# Designing a Minibinder for a DUF4325 Domain-Containing Protein

A surface that mixes aromatic and aliphatic side chains with polar and charged ones poses a problem of balance: a binder must cover nonpolar groups without stranding polar groups away from water. The site considered here, on a DUF4325 domain-containing protein from an unclassified Methanimicrococcus, was of this kind. All structures and binding outcomes were computed rather than measured, and may be mistaken.

Target sequence: MVNILTNTLNICKIIDSEFAVSFENGEKVYSEIKREIGNHGKVILSFAGISKAIPAFFSFLILVPEDFEGSQIRDLIEFKDMSEDHENIIDMVIVHTQKYHQDPEAYNSTFGSMLEI

Starting binder sequence: MRERYPPAVVPFAIRTVIEDAQEAMKNDKNDSFIKEYIKFLKELIEIVERLGENEKILKFLYKLLKELEKR

In silico complex, binder last:
């Protein structure tokens, strides 16, 4: 069934901040996302009011296939009101989530070289 | 909550750390952003320590945390 009653969650209102930064606040958003997917099968996540986001805030996306029987992130969550920077972050996190789930050992083996200076 | 995340979360978290720290050290709007970012760094350090990750990563994160906390 196509999701006719799709609710919009405003990140900034859930976390009461313009900064999508901490793991703690990311988990607050994911709790709301899970509730909406459970009730309506899909959810819209709006970036209105967010000035700065970092990839770690969206770490919860790695749990989506696990929590929803292998469902794809973009099948369950629609993203709206994004700046170019927000879009780049979400695209990156989704790609890395897909790579991780395809081959976790290969994904983890490239990690240690990221901070070589 | 952080115990649920797989090790793959660490690469997500580290990718923008240098740029984020530079932004947090700027003068405008920095109090709110710095407080949130310090919380994030403490969370990340706990995850990295629990996972037994590379000592270089921990050294870098502690250095960054101390620099931000002195503001």
């Amino acid at each position: 069934m196509v999701n006719i009653l799709t609710n919009t969650l405003n990140i900034c209102k859930i976390i009461d901040s313009e900064f999508a930064v901490s793991f703690e606040n990311g988990e607050k958003v994911y709790s709301e996302i899970k509730r909406e997917i459970g009730n309506h099968g899909k959810v819209i996540l709006s970036f209105a009011g967010i000035s700065k986001a970092i990839p770690a805030f969206f770490s919860f996306l790695i749990l989506v296939p696990e929590d929803f029987e292998g469902s794809q992130i973009r099948d369950l969550i629609e993203f709206k009101d994004m700046s170019e920077d927000h879009e780049n972050i979400i695209d990156m996190v989704i790609v890395h989530t897909q790579k991780y789930h395809q081959d976790p050992e290969a994904y983890n083996s490239t990690f240690g070289s990221m901070l070589e200076i | 909550m952080r115990e649920r995340y797989p090790p793959a979360v660490v690469p997500f978290a580290i990718r923008t750390v240098i740029e984020d720290a530079q932004e947090a050290m700027k003068n405008d709007k920095n109090d709110s952003f710095i407080k949130e970012y310090i919380k994030f760094l403490k969370e990340l350090i706990e995850i990295v320590e629990r996972l037994g990750e590379n000592e270089k990563i921990l050294k870098f994160l502690y250095k960054l945390l101390k620099e931000l906390e002195k503001r």

The 71-residue binder met the target mainly through its first two helices. It served as the current lead until a variant displaced it.

1. The F40K form of the binder was predicted to grip the target far less tightly than the current lead. Phe40, in binder helix 2, had rested against target Val21, Phe23, Ile54 and Ala56. With lysine, no reliable binding mode emerged, probably because a charge was poorly tolerated among these nonpolar neighbors.

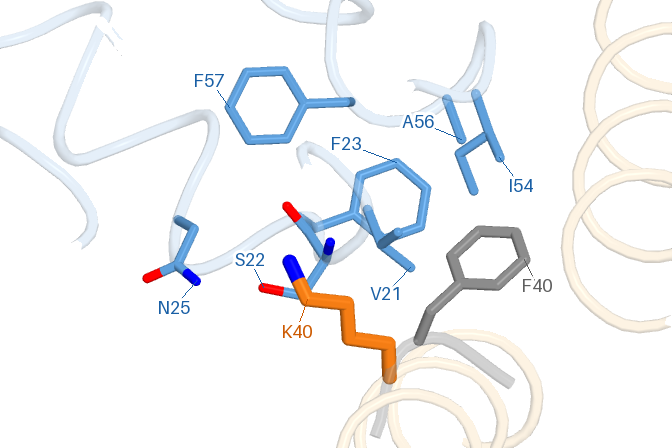
F40K, overlaid on the earlier pose near target Val21, Phe23, Ile54 and Ala56, with the old side chain gray, the new one orange and target residues blue. These views use one predicted model apiece and draw its polar contacts as dashes; only those that persist from model to model count as bonds in the text.

2. With F12K in place, predicted binding was far weaker than for the current lead. Phe12, in binder helix 1, had lain against target Ser59, Ile62, Val93 and His96, and the variant could not be placed with confidence. Burying lysine there would presumably strip water from its charge with little compensation.

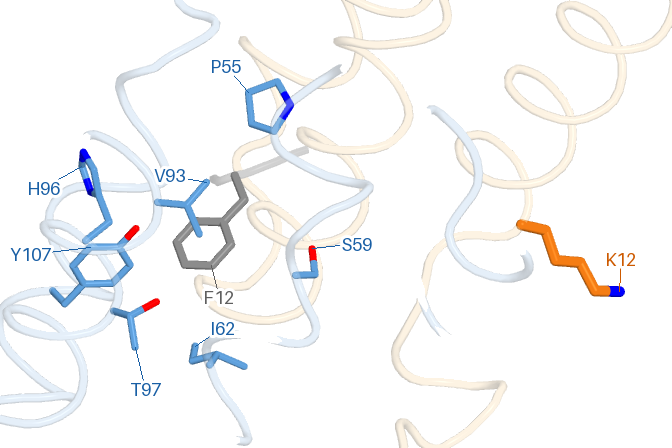
F12K, overlaid on the earlier pose near target Ser59, Ile62, Val93 and His96.

3. F33V gave what was likely a far poorer binder than the current lead. The ring of binder Phe33, in helix 2, had spanned target Phe19, Val21 and Lys52. Valine kept the position nonpolar yet yielded no dependable complex, suggesting that reach or shape also mattered.

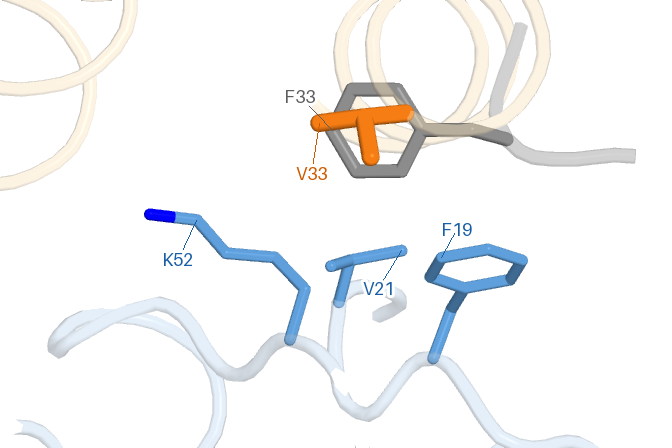
F33V beside target Phe19, Val21 and Lys52.

4. With R15L included, the binder was expected to track the current lead closely. Arg15, in binder helix 1, had contacted target His96 and Met114, whereas leucine only grazed His96. Binder Ile14 picked up Met114 and binder Phe12 reached target Met92, perhaps offsetting the loss. The change was not kept.

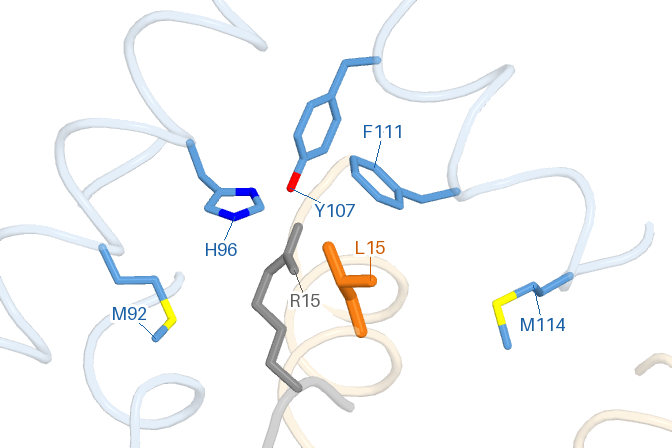
R15L among target Met92, His96 and Met114.

5. Variant Y37L+E43N was computed to lower affinity relative to the current lead. In binder helix 2, leucine preserved the contact of Tyr37 with target Ile54. The shorter Asn43, however, scarcely reached target Phe23 and lacked the hydrogen bond that Glu43 had made to its backbone. Either change could have been responsible.

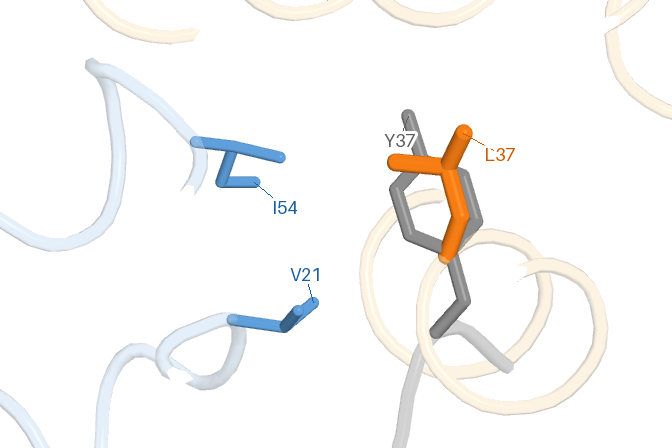
Y37L beside target Val21 and Ile54.

6. The D20W+F40W variant was set against the current lead, and its predicted binding was inferior. Binder Asp20, in helix 1, had lacked a steady partner, while Trp20 reached target Pro55 and Ile89. Binder Trp40 retained the partners of Phe40, but binder Val9 and Glu43 no longer packed against target Phe23. The larger rings may have disturbed the surrounding fit.

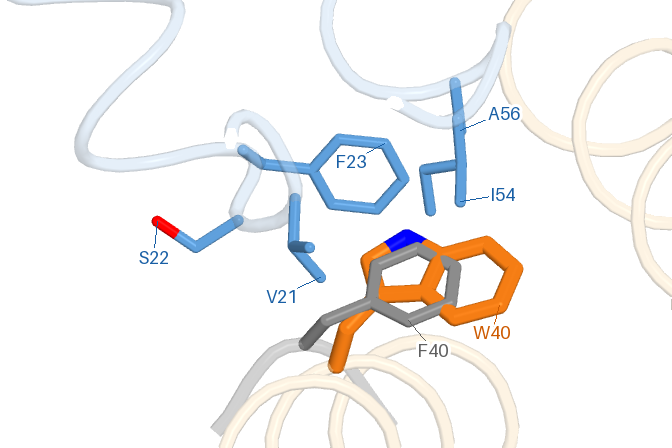
F40W among target Val21, Phe23, Ile54 and Ala56.

7. The R2Y+V9H form was predicted to hold the target less tightly than the current lead. Binder Arg2, in the opening loop, had only brushed target Glu27, and tyrosine instead met target Phe23. In binder helix 1, His9 kept valine's contact with target Ser59 but exchanged Phe23 for Ile62. A polar ring may have suited this spot less well, although its effect was not isolated.

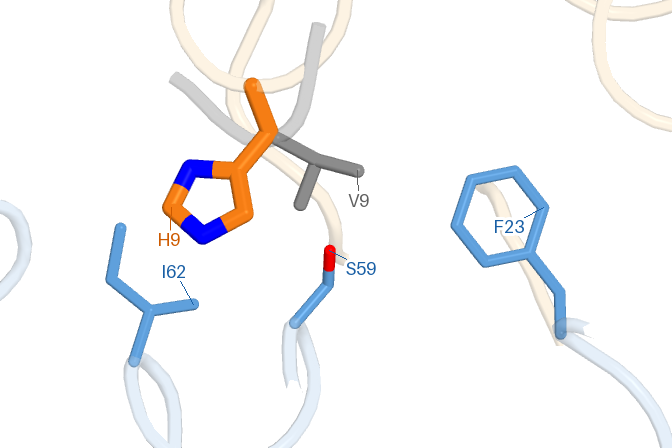
V9H beside target Phe23, Ser59 and Ile62.

8. With M1Q+Y37R in place, modelled binding was weaker than for the current lead. The binder's first residue made no lasting contact in either form. Arg37 largely surrendered tyrosine's packing against target Ile54, and binder Ser32 lost target Phe19. This pointed tentatively to position 37, where a flexible, charged chain had replaced a ring.

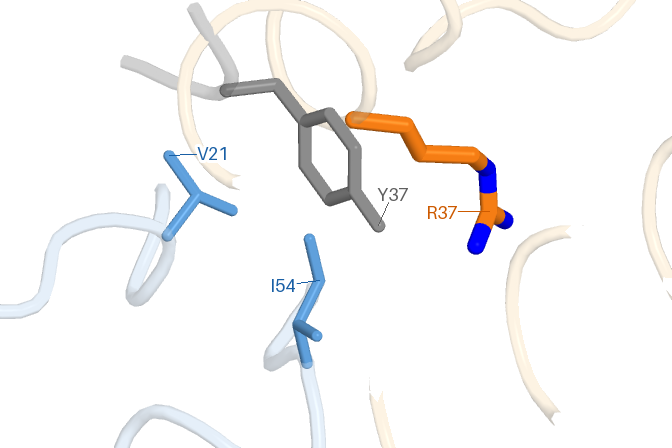
Y37R beside target Val21 and Ile54.

9. F33I+E43A made what was likely a much poorer binder than the current lead. The changes removed both the binder's ring against target Phe19, Val21 and Lys52 and its hydrogen bond to the target Phe23 backbone, and no trustworthy arrangement was found. The result echoed F33V, another beta-branched replacement, though E43A may have contributed.

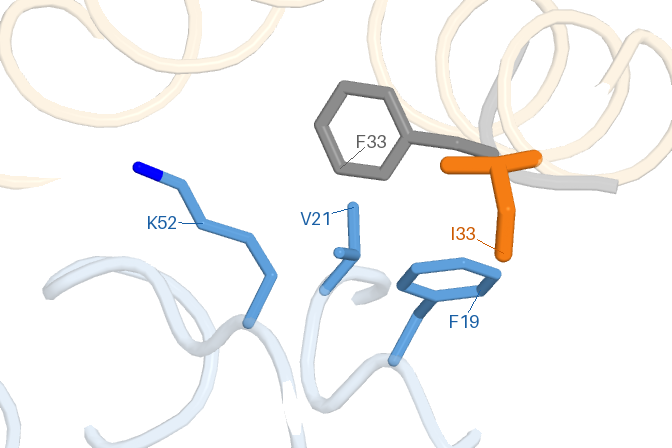
F33I, overlaid on the earlier pose near target Phe19, Val21 and Lys52.

10. With T16L included, the binder was expected to outbind the current lead by a wide margin. Thr16, in binder helix 1, had touched only target Pro55. Leucine kept that contact and extended to target Ala56, Ser59, Met92, Val93 and His96, apparently filling a largely nonpolar hollow that the short, polar threonine had left open. This design became the current lead.

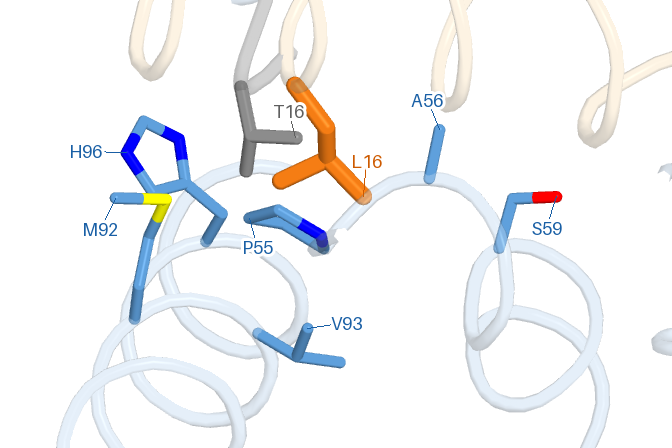
T16L, with both binders superimposed, among target Pro55, Ala56, Ser59, Met92, Val93 and His96.

11. Variant P11D+V17T was predicted to lower affinity relative to the current lead. In binder helix 1, Pro11 had skimmed target Asn108 and Phe111, and aspartate settled against Phe111. Binder residue 17 remained at the fringe of target Ala56. Elsewhere, binder Pro6 lost target Leu63, and binder Ala8 lost target Ile62 and Tyr100. Added polarity beside nonpolar groups may have been costly.

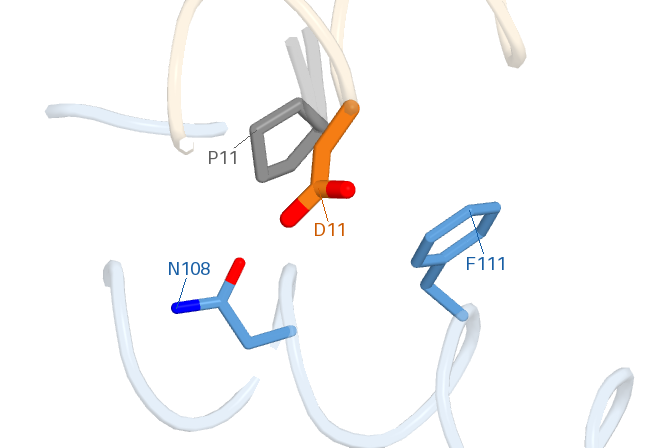
P11D, from P11D+V17T, beside target Asn108 and Phe111.

12. The P11D+A24M variant was compared with the current lead, and its computed binding was superior. Binder Asp11 now had no steady partner, while Met24, in helix 1, just reached target Ile54, which alanine had not. Binder Pro6 and Ala8 lost the same contacts as in design 11, so those losses could not account for the opposite outcomes. The contacts offered no clear reason for the gain. Both changes joined T16L in the current lead.

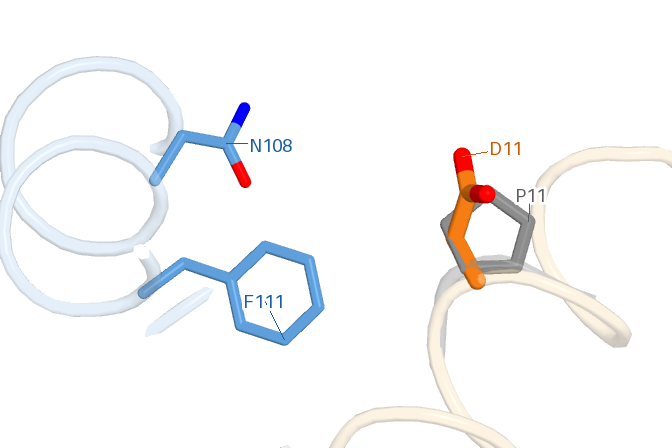
P11D, from P11D+A24M, beside target Asn108 and Phe111.

13. The V9T+I18V form was predicted to grip less tightly than the current lead. In binder helix 1, Thr9 kept target Ser59 and Phe60 but lost Leu63, while Val18 retained isoleucine's partners, target Phe111, Met114 and Leu115. Binder Arg15 also lost a hydrogen bond to target Thr110. Both changes reduced nonpolar surface, a plausible cause of the decline.

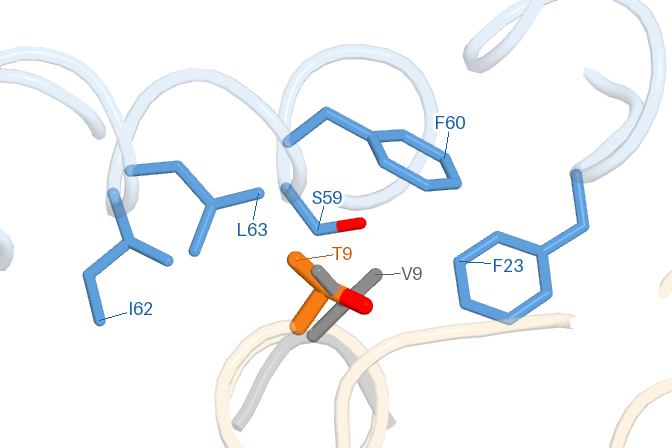
V9T among target Ser59, Phe60 and Leu63.

14. With I18V+F33E in place, predicted binding was weaker than for the current lead. Binder Val18 lost target Leu115. Binder Glu33 kept target Lys52 but gave up the ring's contacts with Phe19, Val21 and Ile54, and binder Lys29 came near the like-charged Lys52. Any attraction between glutamate and lysine seemed insufficient to repay these combined costs.

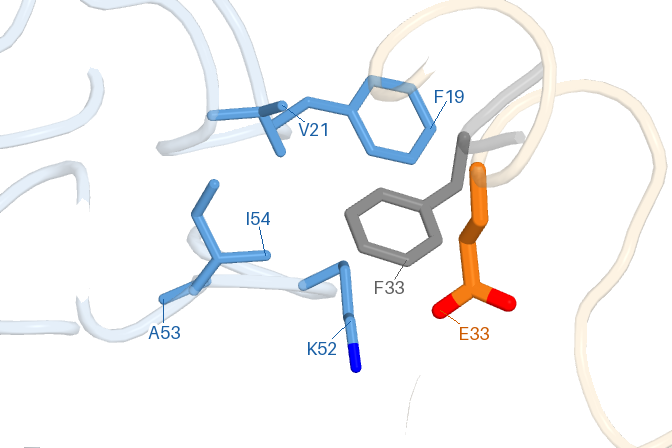
F33E among target Phe19, Val21, Lys52 and Ile54.

15. E19S+Y37N produced what was likely a far poorer binder than the current lead. Glu19, in binder helix 1, had lain along target Met92, His96 and Met114, and serine held none of them. Binder Asn37 still met target Ile54. Lost reach at position 19 was a reasonable explanation, but removal of the Tyr37 ring could also have mattered.

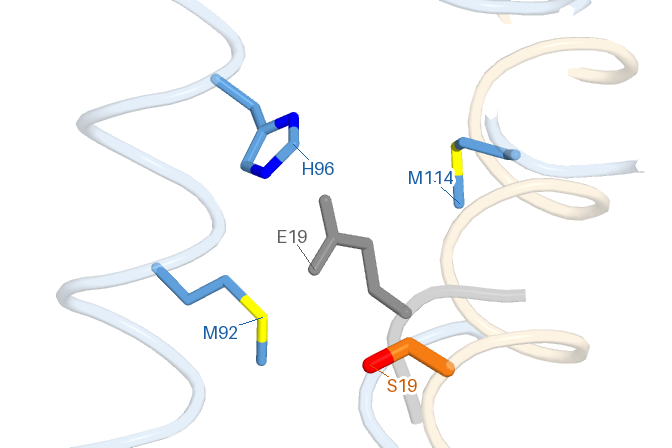
E19S beside target Met92, His96 and Met114.

16. With R15G+N30D included, the binder was expected to outbind the current lead. Binder Arg15 had packed against target His96, Tyr107, Phe111 and Met114 and hydrogen-bonded to Thr110 and the Tyr107 backbone, whereas glycine made only glancing contacts. In a binder loop, Asp30 lost asparagine's contact with target Phe19. Meanwhile, binder Asp11 gained a hydrogen bond to target Asn108, and binder Phe12 reached target Tyr107. Removing the bulky arginine may have let its neighbors settle, though neither change was tested alone. Both were kept.

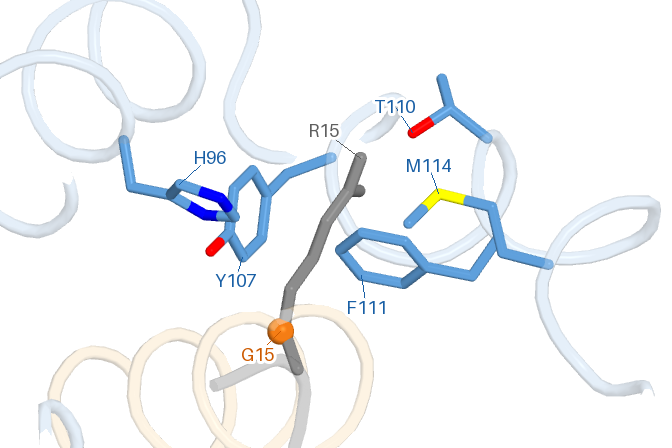
R15G among target His96, Tyr107, Thr110, Phe111 and Met114.

Design 16 was the best overall. It carried P11D+R15G+T16L+A24M+N30D and was predicted to bind far better than the starting binder.

Final binder sequence: MRERYPPAVVDFAIGLVIEDAQEMMKNDKDDSFIKEYIKFLKELIEIVERLGENEKILKFLYKLLKELEKR

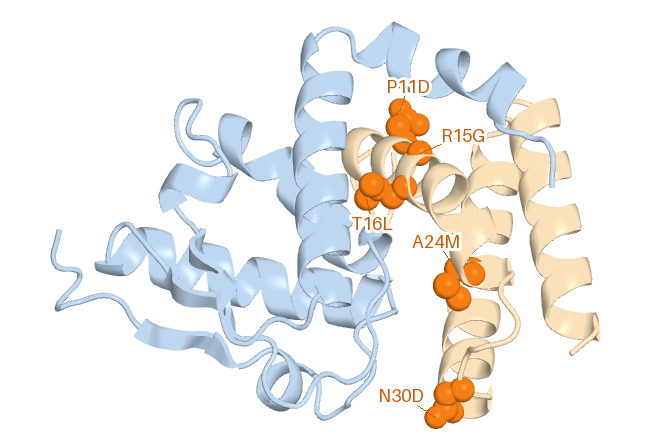
The final complex, with the target pale blue, the binder pale orange and the changes P11D+R15G+T16L+A24M+N30D shown as orange spheres.

For this target, the predictions favored well-fitted nonpolar side chains along both main binder helices. Helix 1 was best served by an aromatic Phe12 and an aliphatic Leu16 against the surface around target Ser59, Val93 and His96. Helix 2 called for Phe33 and Phe40 over target Phe19, Val21, Phe23 and Ile54. Paired changes gave less direct support for keeping the binder's nonpolar Val9 and Ile18, its Tyr37 ring, and its long Glu19 and Glu43 side chains, while Arg15 appeared dispensable. The predictions disfavored lysine at binder positions 12 and 40, loss of the ring at 33 and, less certainly, tryptophans together at 20 and 40.